Mutating a minibinder against a Bacillaceae group-specific protein

Target, a group-specific protein from Bacillaceae: MKPKRPDKPNLPSIASPLAPPPPLPPVPPPAPPTPPSPIPIPPKFDPCIPIDLCGNIFIQEVLVQPVVLWELGENLTALATISIYNSESSTDPITIEINSNSTHLITVLPGNTNSYTSKYIKSVKILPSSSQNPIYVEGKYCITGRILEK

Starting binder: GKVKVTVTDSNGNSVTVDVDVDADDDVDVDVDDVSVKVEWDSKGNLDVTARLSKNIYLPPITISIDGKIFMKMYLSKGEPKTIKITPHFFYLQ

Modelled complex:
């Protein structure tokens, strides 16, 4: 028995809570957050905001506009590691645009995880495909680091 | 003081929660396909949790504090996401 891959919305057709979830990524948790350390005792007022955010990616459509995975408001930036996993079950690679002082692109093939660490990150987006074909992508994104005021 | 937390979906629908900083009360609001829960943690940070209640693959939701965009994030169906917002951000406004 083999699941048909991208043509089927897996969740609704079974309509059961027992529908197999997308396989957990075999990839690791976000890079071990070696806490930066041990600076002098942190002050009570800390101007940064810690972030440790992970979410599932699920796309089943023609991708005609960027999909914003994460974006900070005006006057905020991040020192963070971005980790993107694309499931082996996906039909397509995804290209991720990470915007900071410059634009960095990573492509994540099905079954792979790519990570990128930088200062001054403002946004993380999945870029649209030039193809008019629907894609099927399952995956996960994680953002670990600190949010700072510019 | 009061803080307004607004969660806006990609269609412009929004849910606004008024949080009384002095009361430390949790607030839980559902509007249409979006639910928002706001809690205070032990360090005085505001934990905002958003969830989409239906199988909708929407562009990012926007979280705003007192009318100012704090963060946009992709939220898949049924998956709650929680962010922390420090008091520093509240008092800049």
């Amino acid at each position: 028995m083999k699941p048909k891959r991208p043509d089927k919305p897996n969740l609704p057709s079974i309509a059961s809570p027992l529908a197999p979830p997308p396989p957990l990524p075999p990839v690791p948790p976000p890079a071990p957050p070696t806490p930066p350390s041990p600076i002098p005792i942190p002050p009570k007022f800390d101007p940064c905001i810690p972030i440790d955010l992970c979410g599932n990616i699920f796309i089943q459509e023609v991708l005609v506009q960027p999909v914003v995975l994460w974006e900070l408001g005006e006057n905020l930036t991040a020192l963070a590691t971005i980790s993107i996993y694309n499931s082996e079950s996906s039909t397509d690679p995804i290209t991720i645009e990470i915007n900071s002082n410059s634009t960095h692109l990573i492509t994540v093939l099905p079954g792979n995880t790519n990570s990128y660490t930088s200062k001054y990150i403002k946004s993380v987006k999945i870029l649209p495909s030039s193809s008019q074909n629907p894609i099927y992508v399952e995956g996960k994104y994680c953002i670990t680091g600190r949010i700072l005021e510019k | 003081g009061k803080v307004k937390v607004t969660v806006t979906d990609s269609n412009g629908n929004s849910v606004t929660v008024d949080v009384d900083v002095d009361a430390d009360d949790d607030v839980d609001v559902d509007v249409d396909d979006v639910s928002v829960k706001v809690e205070w943690d032990s360090k005085g940070n505001l934990d905002v949790t958003a969830r989409l209640s239906k199988n909708i693959y929407l562009p990012p939701i926007t979280i705003s504090i007192d009318g100012k965009i704090f963060m946009k994030m992709y939220l898949s169906k049924g998956e709650p996401k929680t962010i922390k917002i420090t008091p520093h951000f509240f008092y800049l406004q």

The structures and outcomes below are all computed predictions, and none has been measured.

Mutant 1. The binder gets proline in place of Leu58, isoleucine in place of Lys84 and phenylalanine in place of His88. Leu58 has no lasting contact, Lys84 grazes target Ile49, and His88 rests on target Pro47. The predicted hold on the target is tighter, so this becomes the current lead. Phe88 covers target Asp46 as well as Pro47, Ile84 brushes target Ile49 and Pro50, and Pro58 stays clear. Binder Glu79 also gains a hydrogen bond to target Asn56. Nonpolar side chains plausibly suit this proline-rich stretch, though no single mutation can be credited.

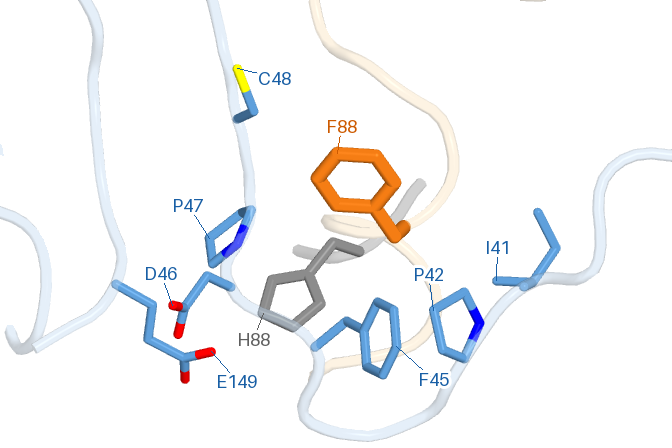
Phenylalanine in place of His88 near target Asp46 and Pro47, with the old side chain gray, the new one orange and target residues blue. These views use one predicted model apiece and draw its polar contacts as dashes; the text goes by what most predictions agree on, which may be fewer bonds.

Mutant 2. Lysine goes in place of Tyr74, valine in place of Ile84 and phenylalanine in place of Leu92. Tyr74 lies against target Asn56, Ile57, Val67, Leu69 and Tyr141 and hydrogen-bonds to the target's Phe58 backbone. Ile84 makes light contact, and Leu92 meets target Pro47. These mutations greatly weaken predicted binding. Lys74 keeps its backbone hydrogen bonds but loses Asn56, Ile57 and Phe58, while Phe92 loses Pro47 and Val84 changes little. A flexible, charged chain is probably a poor substitute for a ring in this largely nonpolar site.

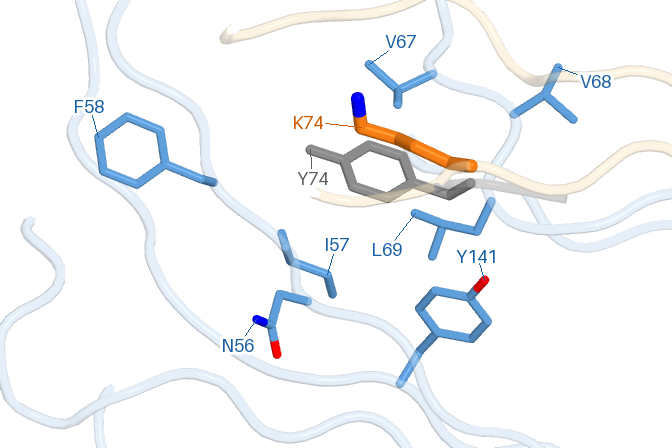
Lysine in place of Tyr74, with target Asn56, Ile57, Phe58, Val67 and Leu69.

Mutant 3. This has isoleucine in place of Pro59, phenylalanine in place of Tyr74 and leucine in place of Ile84. Pro59 skims target Val67, Tyr74 reaches the target's Phe58 backbone, and Ile84 brushes target Ile49 and Pro50. With these mutations, the predicted affinity falls. The binder shifts, Ile59 loses Val67, and Leu84 grazes only Ile49. Phe74 still meets target Val67 and Leu69 but has no hydroxyl to offer Phe58, which may be part of the cost.

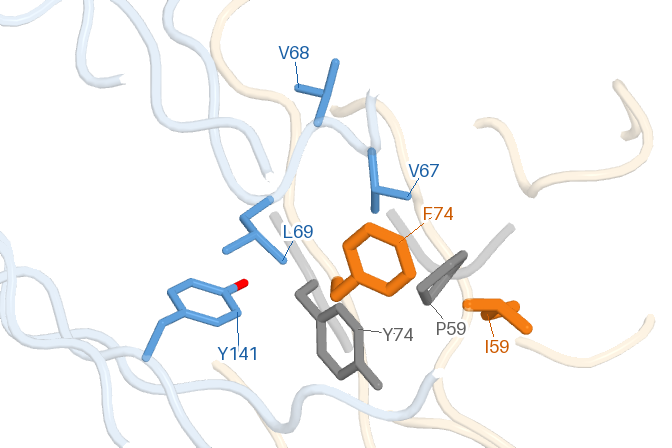
Phenylalanine in place of Tyr74 and isoleucine in place of Pro59 near target Val67 and Leu69, with the old binder laid onto the new pose.

Mutant 4. Here we have lysine in place of Pro59, glutamate in place of Lys81 and tyrosine in place of Phe88. Pro59 skims target Val67, Lys81 lies on target Leu53 and Cys54 and hydrogen-bonds to the latter's backbone, and Phe88 covers target Asp46 and Pro47. According to the model, binding decreases sharply. Lys59 makes no stable contact, Tyr88 keeps only Pro47, and Glu81 loses the hydrogen bond. Glutamate cannot donate to a backbone carbonyl as lysine can, which is one likely contributor.

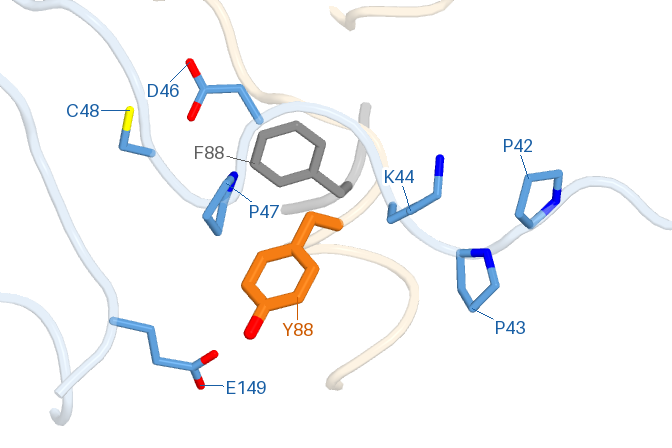
Tyrosine in place of Phe88, beside target Asp46 and Pro47.

Mutant 5. The mutations are threonine in place of Glu79, tryptophan in place of Phe89 and isoleucine in place of Tyr91. Glu79 hydrogen-bonds to both the backbone and side chain of target Asn56, Phe89 touches target Ile49 and Leu76, and Tyr91 has no regular partner. The modelled hold is looser. Trp89 keeps the same neighbors and Ile91 finds none, but Thr79 only grazes Asn56. Threonine is probably too short to make glutamate's hydrogen bonds.

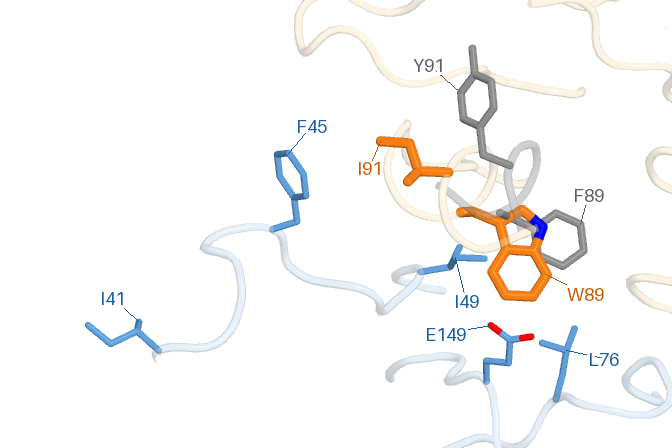
Tryptophan in place of Phe89 and isoleucine in place of Tyr91, with target Phe45, Ile49 and Leu76.

Mutant 6. The only mutation is arginine in place of Tyr57, a binder loop residue in faint contact with target Glu61. It improves predicted binding and is carried into the current lead. Arg57 forms a salt bridge with Glu61, and elsewhere binder Pro87 picks up target Phe45. A long, positive side chain beside an acidic one is the likeliest explanation.

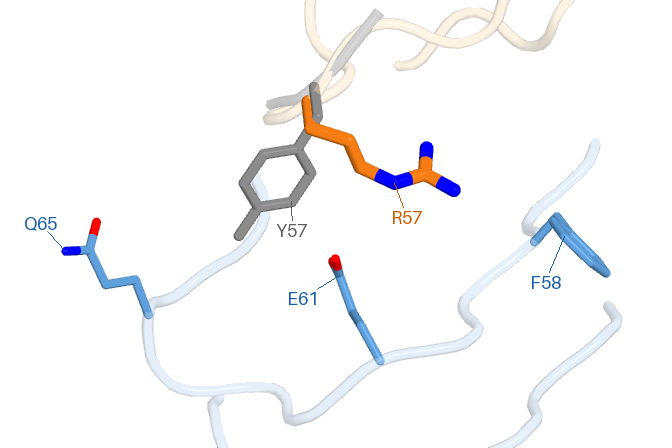
Arginine in place of Tyr57, with target Phe58, Glu61 and Gln65.

Mutant 7. Next come isoleucine in place of Met73, methionine in place of Lys81 and phenylalanine in place of Pro87. Met73 and Lys81 both touch target Leu53, Lys81 bonds to the target's Cys54 backbone, and Pro87 meets target Phe45. The computed affinity falls steeply. The binder moves, leaving Ile73 with only glancing contacts, Met81 on target Gly55 and Phe87 on target Ile49. Hydrogen bonds from binder positions 79, 81 and 86 to the target backbone disappear, and the new nonpolar contacts apparently cannot compensate.

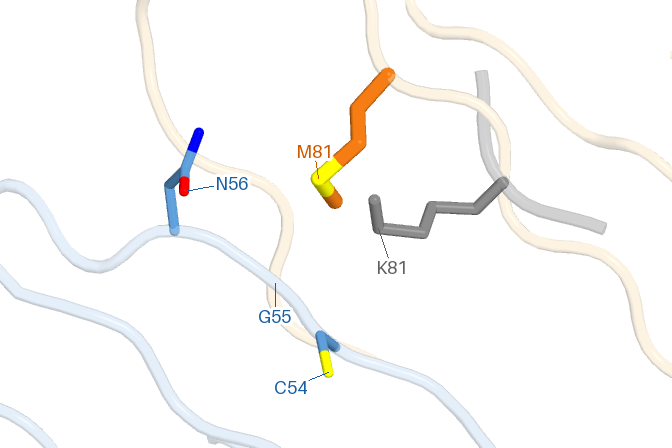
Methionine in place of Lys81 near target Cys54, Gly55 and Asn56, with the old binder laid onto the new pose.

Mutant 8. This puts phenylalanine in place of Tyr74, valine in place of Glu79 and phenylalanine in place of Tyr91. Tyr74 and Glu79 hydrogen-bond to target Phe58 and Asn56 respectively, and Tyr91 now rests on target Phe45. The model predicts a large decrease in binding. Phe74 keeps target Val67, Leu69 and Tyr141 but loses Asn56, Ile57 and Phe58, while Val79 and Phe91 only graze their partners. Removing polar groups on two sides of Asn56 probably releases that part of the target strand.

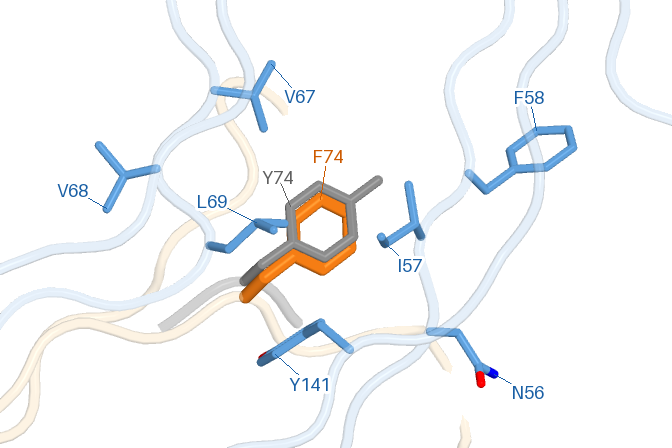
Phenylalanine in place of Tyr74, with target Asn56, Phe58, Leu69 and Tyr141.

Mutant 9. Arginine goes in place of Tyr91, the binder helix residue lying against target Phe45. The predicted hold is neither clearly tighter nor looser, and the current lead stays. Arg91 has no lasting contact, so the pairing of the two rings seems to contribute little.

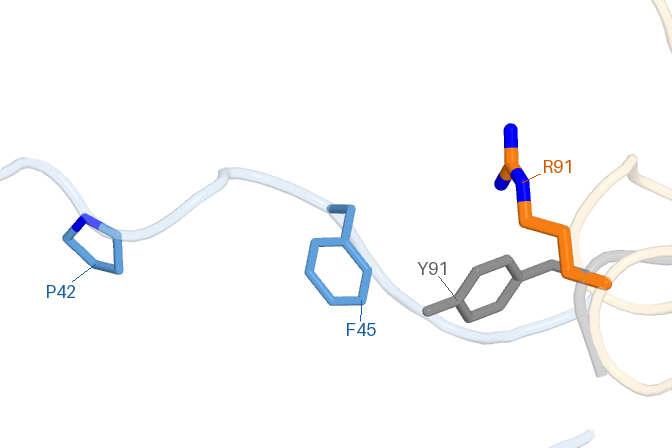
Arginine in place of Tyr91, near target Pro42 and Phe45.

Mutant 10. The binder gets aspartate in place of Tyr74, methionine in place of Ile83 and leucine in place of Ile84. Tyr74 occupies its site by target Ile57, Val67 and Leu69, while Ile83 brushes target Leu53 and Ile84 brushes target Ile49 and Pro50. This severely weakens predicted binding. The model cannot place the binder reliably, so there are no new contacts to interpret. A short, charged side chain in that nonpolar site is the main suspect.

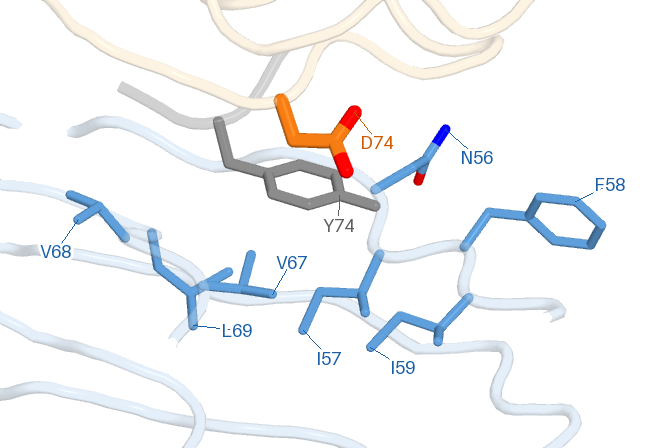
Aspartate in place of Tyr74 near target Ile57, Val67 and Leu69, with the mutant laid onto the earlier design's pose.

Mutant 11. The single mutation is threonine in place of Ile69, which sits against target Gly73. With it, the expected affinity falls. Thr69 still touches Gly73, and binder Met71 gains target Ile51, but binder residues 86 to 88 lose contacts with target Phe45 and Cys48. The local contacts do not explain these more distant losses.

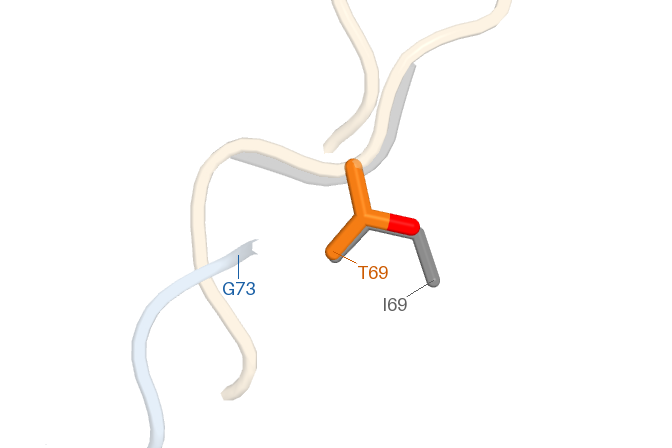
Threonine in place of Ile69, beside target Gly73.

Mutant 12. This has valine in place of Pro59, a loop residue now resting on target Val67. According to the model, binding decreases. Val59 loses that contact, binder Pro60 leaves target Val68, and binder Tyr74 leaves target Asn56 and Ile57, although binder Arg57 and Pro58 gain contacts. The Pro60 contact also vanishes with isoleucine or lysine at 59, so proline's rigid ring probably keeps the loop in shape.

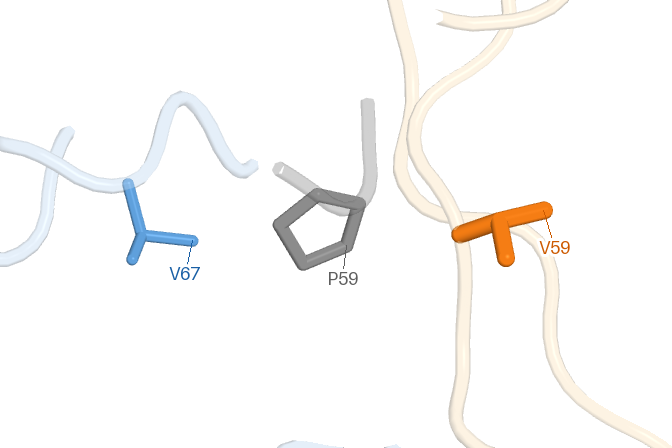
Valine in place of Pro59, near target Val67.

Mutant 13. Threonine again goes in place of Ile69, with tyrosine in place of Met73 and tyrosine in place of Phe89. The old residues touch target Gly73, Leu53, and Ile49 plus Leu76, respectively. The predicted hold is tighter, and all three mutations enter the current lead. Thr69 keeps Gly73, Tyr73 keeps Leu53, and Tyr89 keeps only Ile49. Binder Met71 gains target Ile51, and the binder's Lys72 side chain moves from target Glu71 to Val68. Since Thr69 alone is unfavorable, the gain presumably depends on one or both tyrosines, perhaps through a broader ring over Leu53.

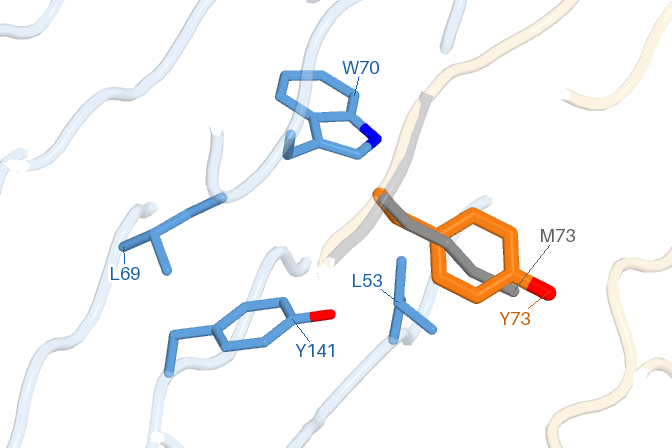
Tyrosine in place of Met73, with target Leu53, Leu69, Trp70 and Tyr141.

Mutant 14. Here are phenylalanine in place of Tyr74, aspartate in place of Glu79 and valine in place of Phe88. Tyr74 and Glu79 hydrogen-bond to target Phe58 and Asn56, and Phe88 covers target Pro47 and Cys48. The mutations greatly weaken computed binding. The binder shifts, Phe74 trades its usual packing for target Val68, Asp79 only grazes Asn56, and Val88 loses contact. Aspartate keeps glutamate's charge, so reach seems to matter at 79, though all three smaller side chains may share the cost.

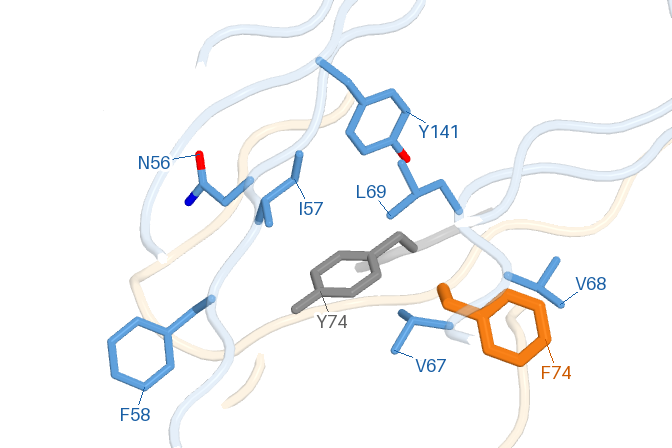
Phenylalanine in place of Tyr74, with target Phe58, Val67, Val68 and Leu69.

Mutant 15. This has threonine in place of Lys2, aspartate in place of Lys43 and valine in place of Ser76. Neither lysine engages the target, while Ser76 hydrogen-bonds to the target's Asn56 backbone. The predicted affinity stays about where it was, and nothing is carried forward. Thr2 and Asp43 remain clear of the target. Val76 leans against Asn56, perhaps making up for the lost bond.

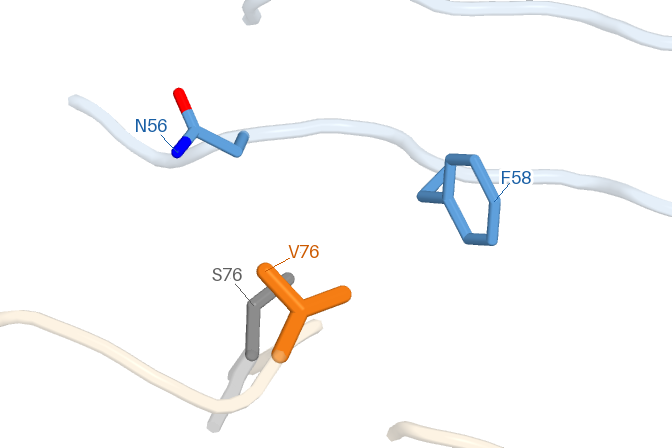
Valine in place of Ser76, with target Asn56 and Phe58.

Mutant 16. The mutations are histidine in place of Lys72, methionine in place of Tyr73 and isoleucine in place of Pro87. Lys72 touches target Val68 and pairs backbones with target Glu71, Tyr73 rests on target Leu53, and Pro87 now has no stable contact. According to the model, binding decreases sharply. The binder shifts, His72 keeps the backbone pairing but loses Val68, Met73 only skims Leu53, and Ile87 finds no partner. As in mutant 7, binder Met71 loses target Trp70 and binder Thr86 loses its bond to target Cys48. Both mutants alter positions 73 and 87, so either could be responsible.

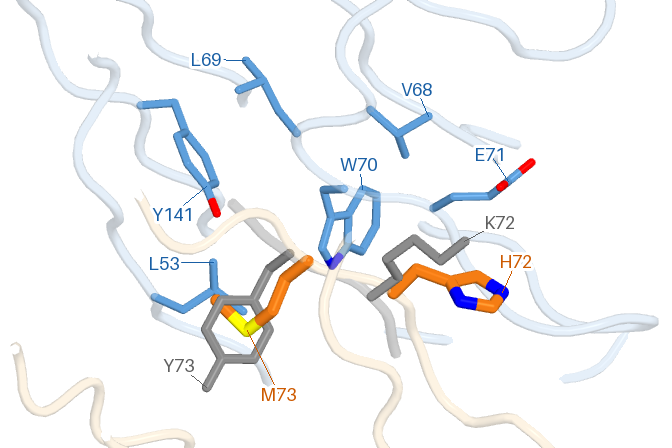
Histidine in place of Lys72 and methionine in place of Tyr73, with target Leu53, Val68 and Glu71.

Mutant 17. Valine goes in place of Ser76 on its own, at the hydrogen bond to the target's Asn56 backbone. The modelled hold is essentially neither tighter nor looser, so the current lead stays. Val76 again rests against Asn56, suggesting that either kind of contact will do here.

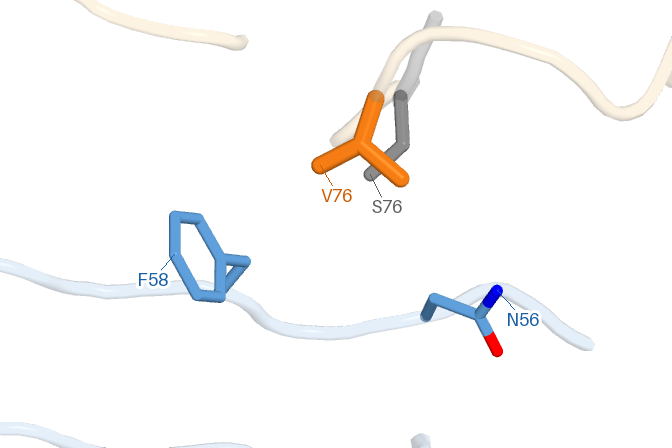
Valine in place of Ser76 alone, beside target Asn56 and Phe58.

Mutant 18. This combines aspartate in place of Lys43, valine in place of Ser76 and valine in place of Ile85. Only Ser76 engages the target, at Asn56. The combination has no clear effect on predicted binding and is not kept. Val76 touches Asn56 as before, and the other two positions stay out of contact, which probably explains their tolerance.

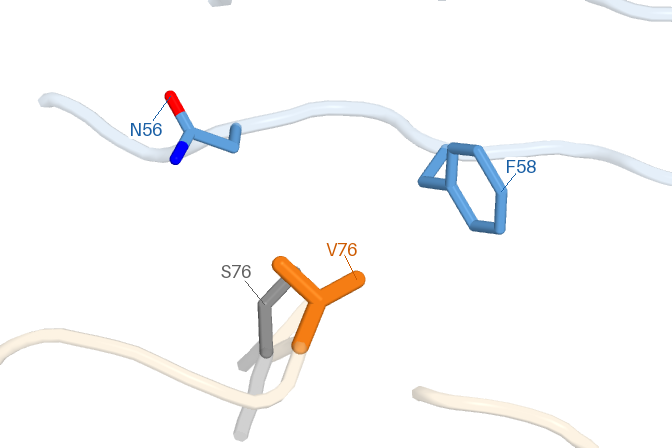
Valine in place of Ser76, shown with target Asn56 and Phe58.

The best design overall is mutant 13, which also carries the mutations of mutants 1 and 6. Its interface is modelled with confidence, and its predicted binding is far better than that of the start.

Final binder: GKVKVTVTDSNGNSVTVDVDVDADDDVDVDVDDVSVKVEWDSKGNLDVTARLSKNIRPPPITISIDGKTFMKYYLSKGEPKTIIITPFYFYLQ

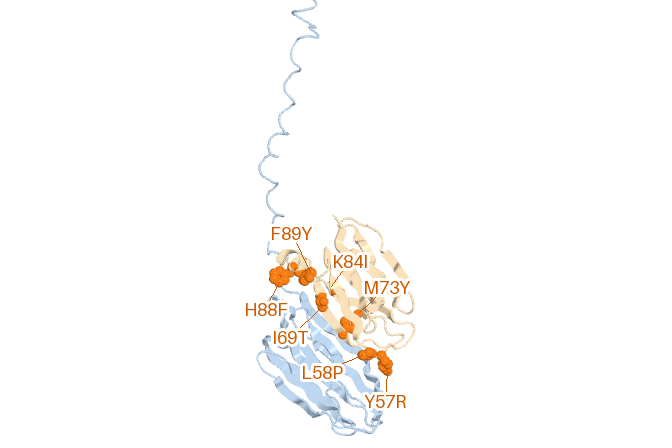
The final complex, with the target pale blue, the binder pale orange and side chains that differ from the start as orange spheres.

For this target, the predictions favor a binder strand, residues 70 to 74, whose backbone pairs with target Leu69, Glu71 and Gly73. Along it they favor large side chains with ample nonpolar surface: Phe70 on target Ile49 and Leu76, Met71 on target Ile51 and Trp70, and Tyr73 on target Leu53. Position 74 appears to need tyrosine, with a ring for target Ile57, Val67 and Leu69 and a hydroxyl for the target's Phe58 backbone. Every replacement there fares worse, though each comes with other mutations.

Around this strand, the predictions favor polar side chains with enough reach: glutamate at 79 for target Asn56, lysine at 81 for the target's Cys54 backbone, and arginine at 57. That arginine forms a salt bridge with target Glu61 when introduced but bonds to the target's Phe58 backbone in the final model. They also favor proline at 59, and aromatic rings at 88 and 89 over target Pro47 and Ile49. Binder positions 2, 43, 76, 85 and 91 tolerate the substitutions tried. The things to avoid, on these predictions, are a charge or a missing hydroxyl at 74, a shorter side chain at 79, loss of the hydrogen-bond donor at 81, and replacing Pro59.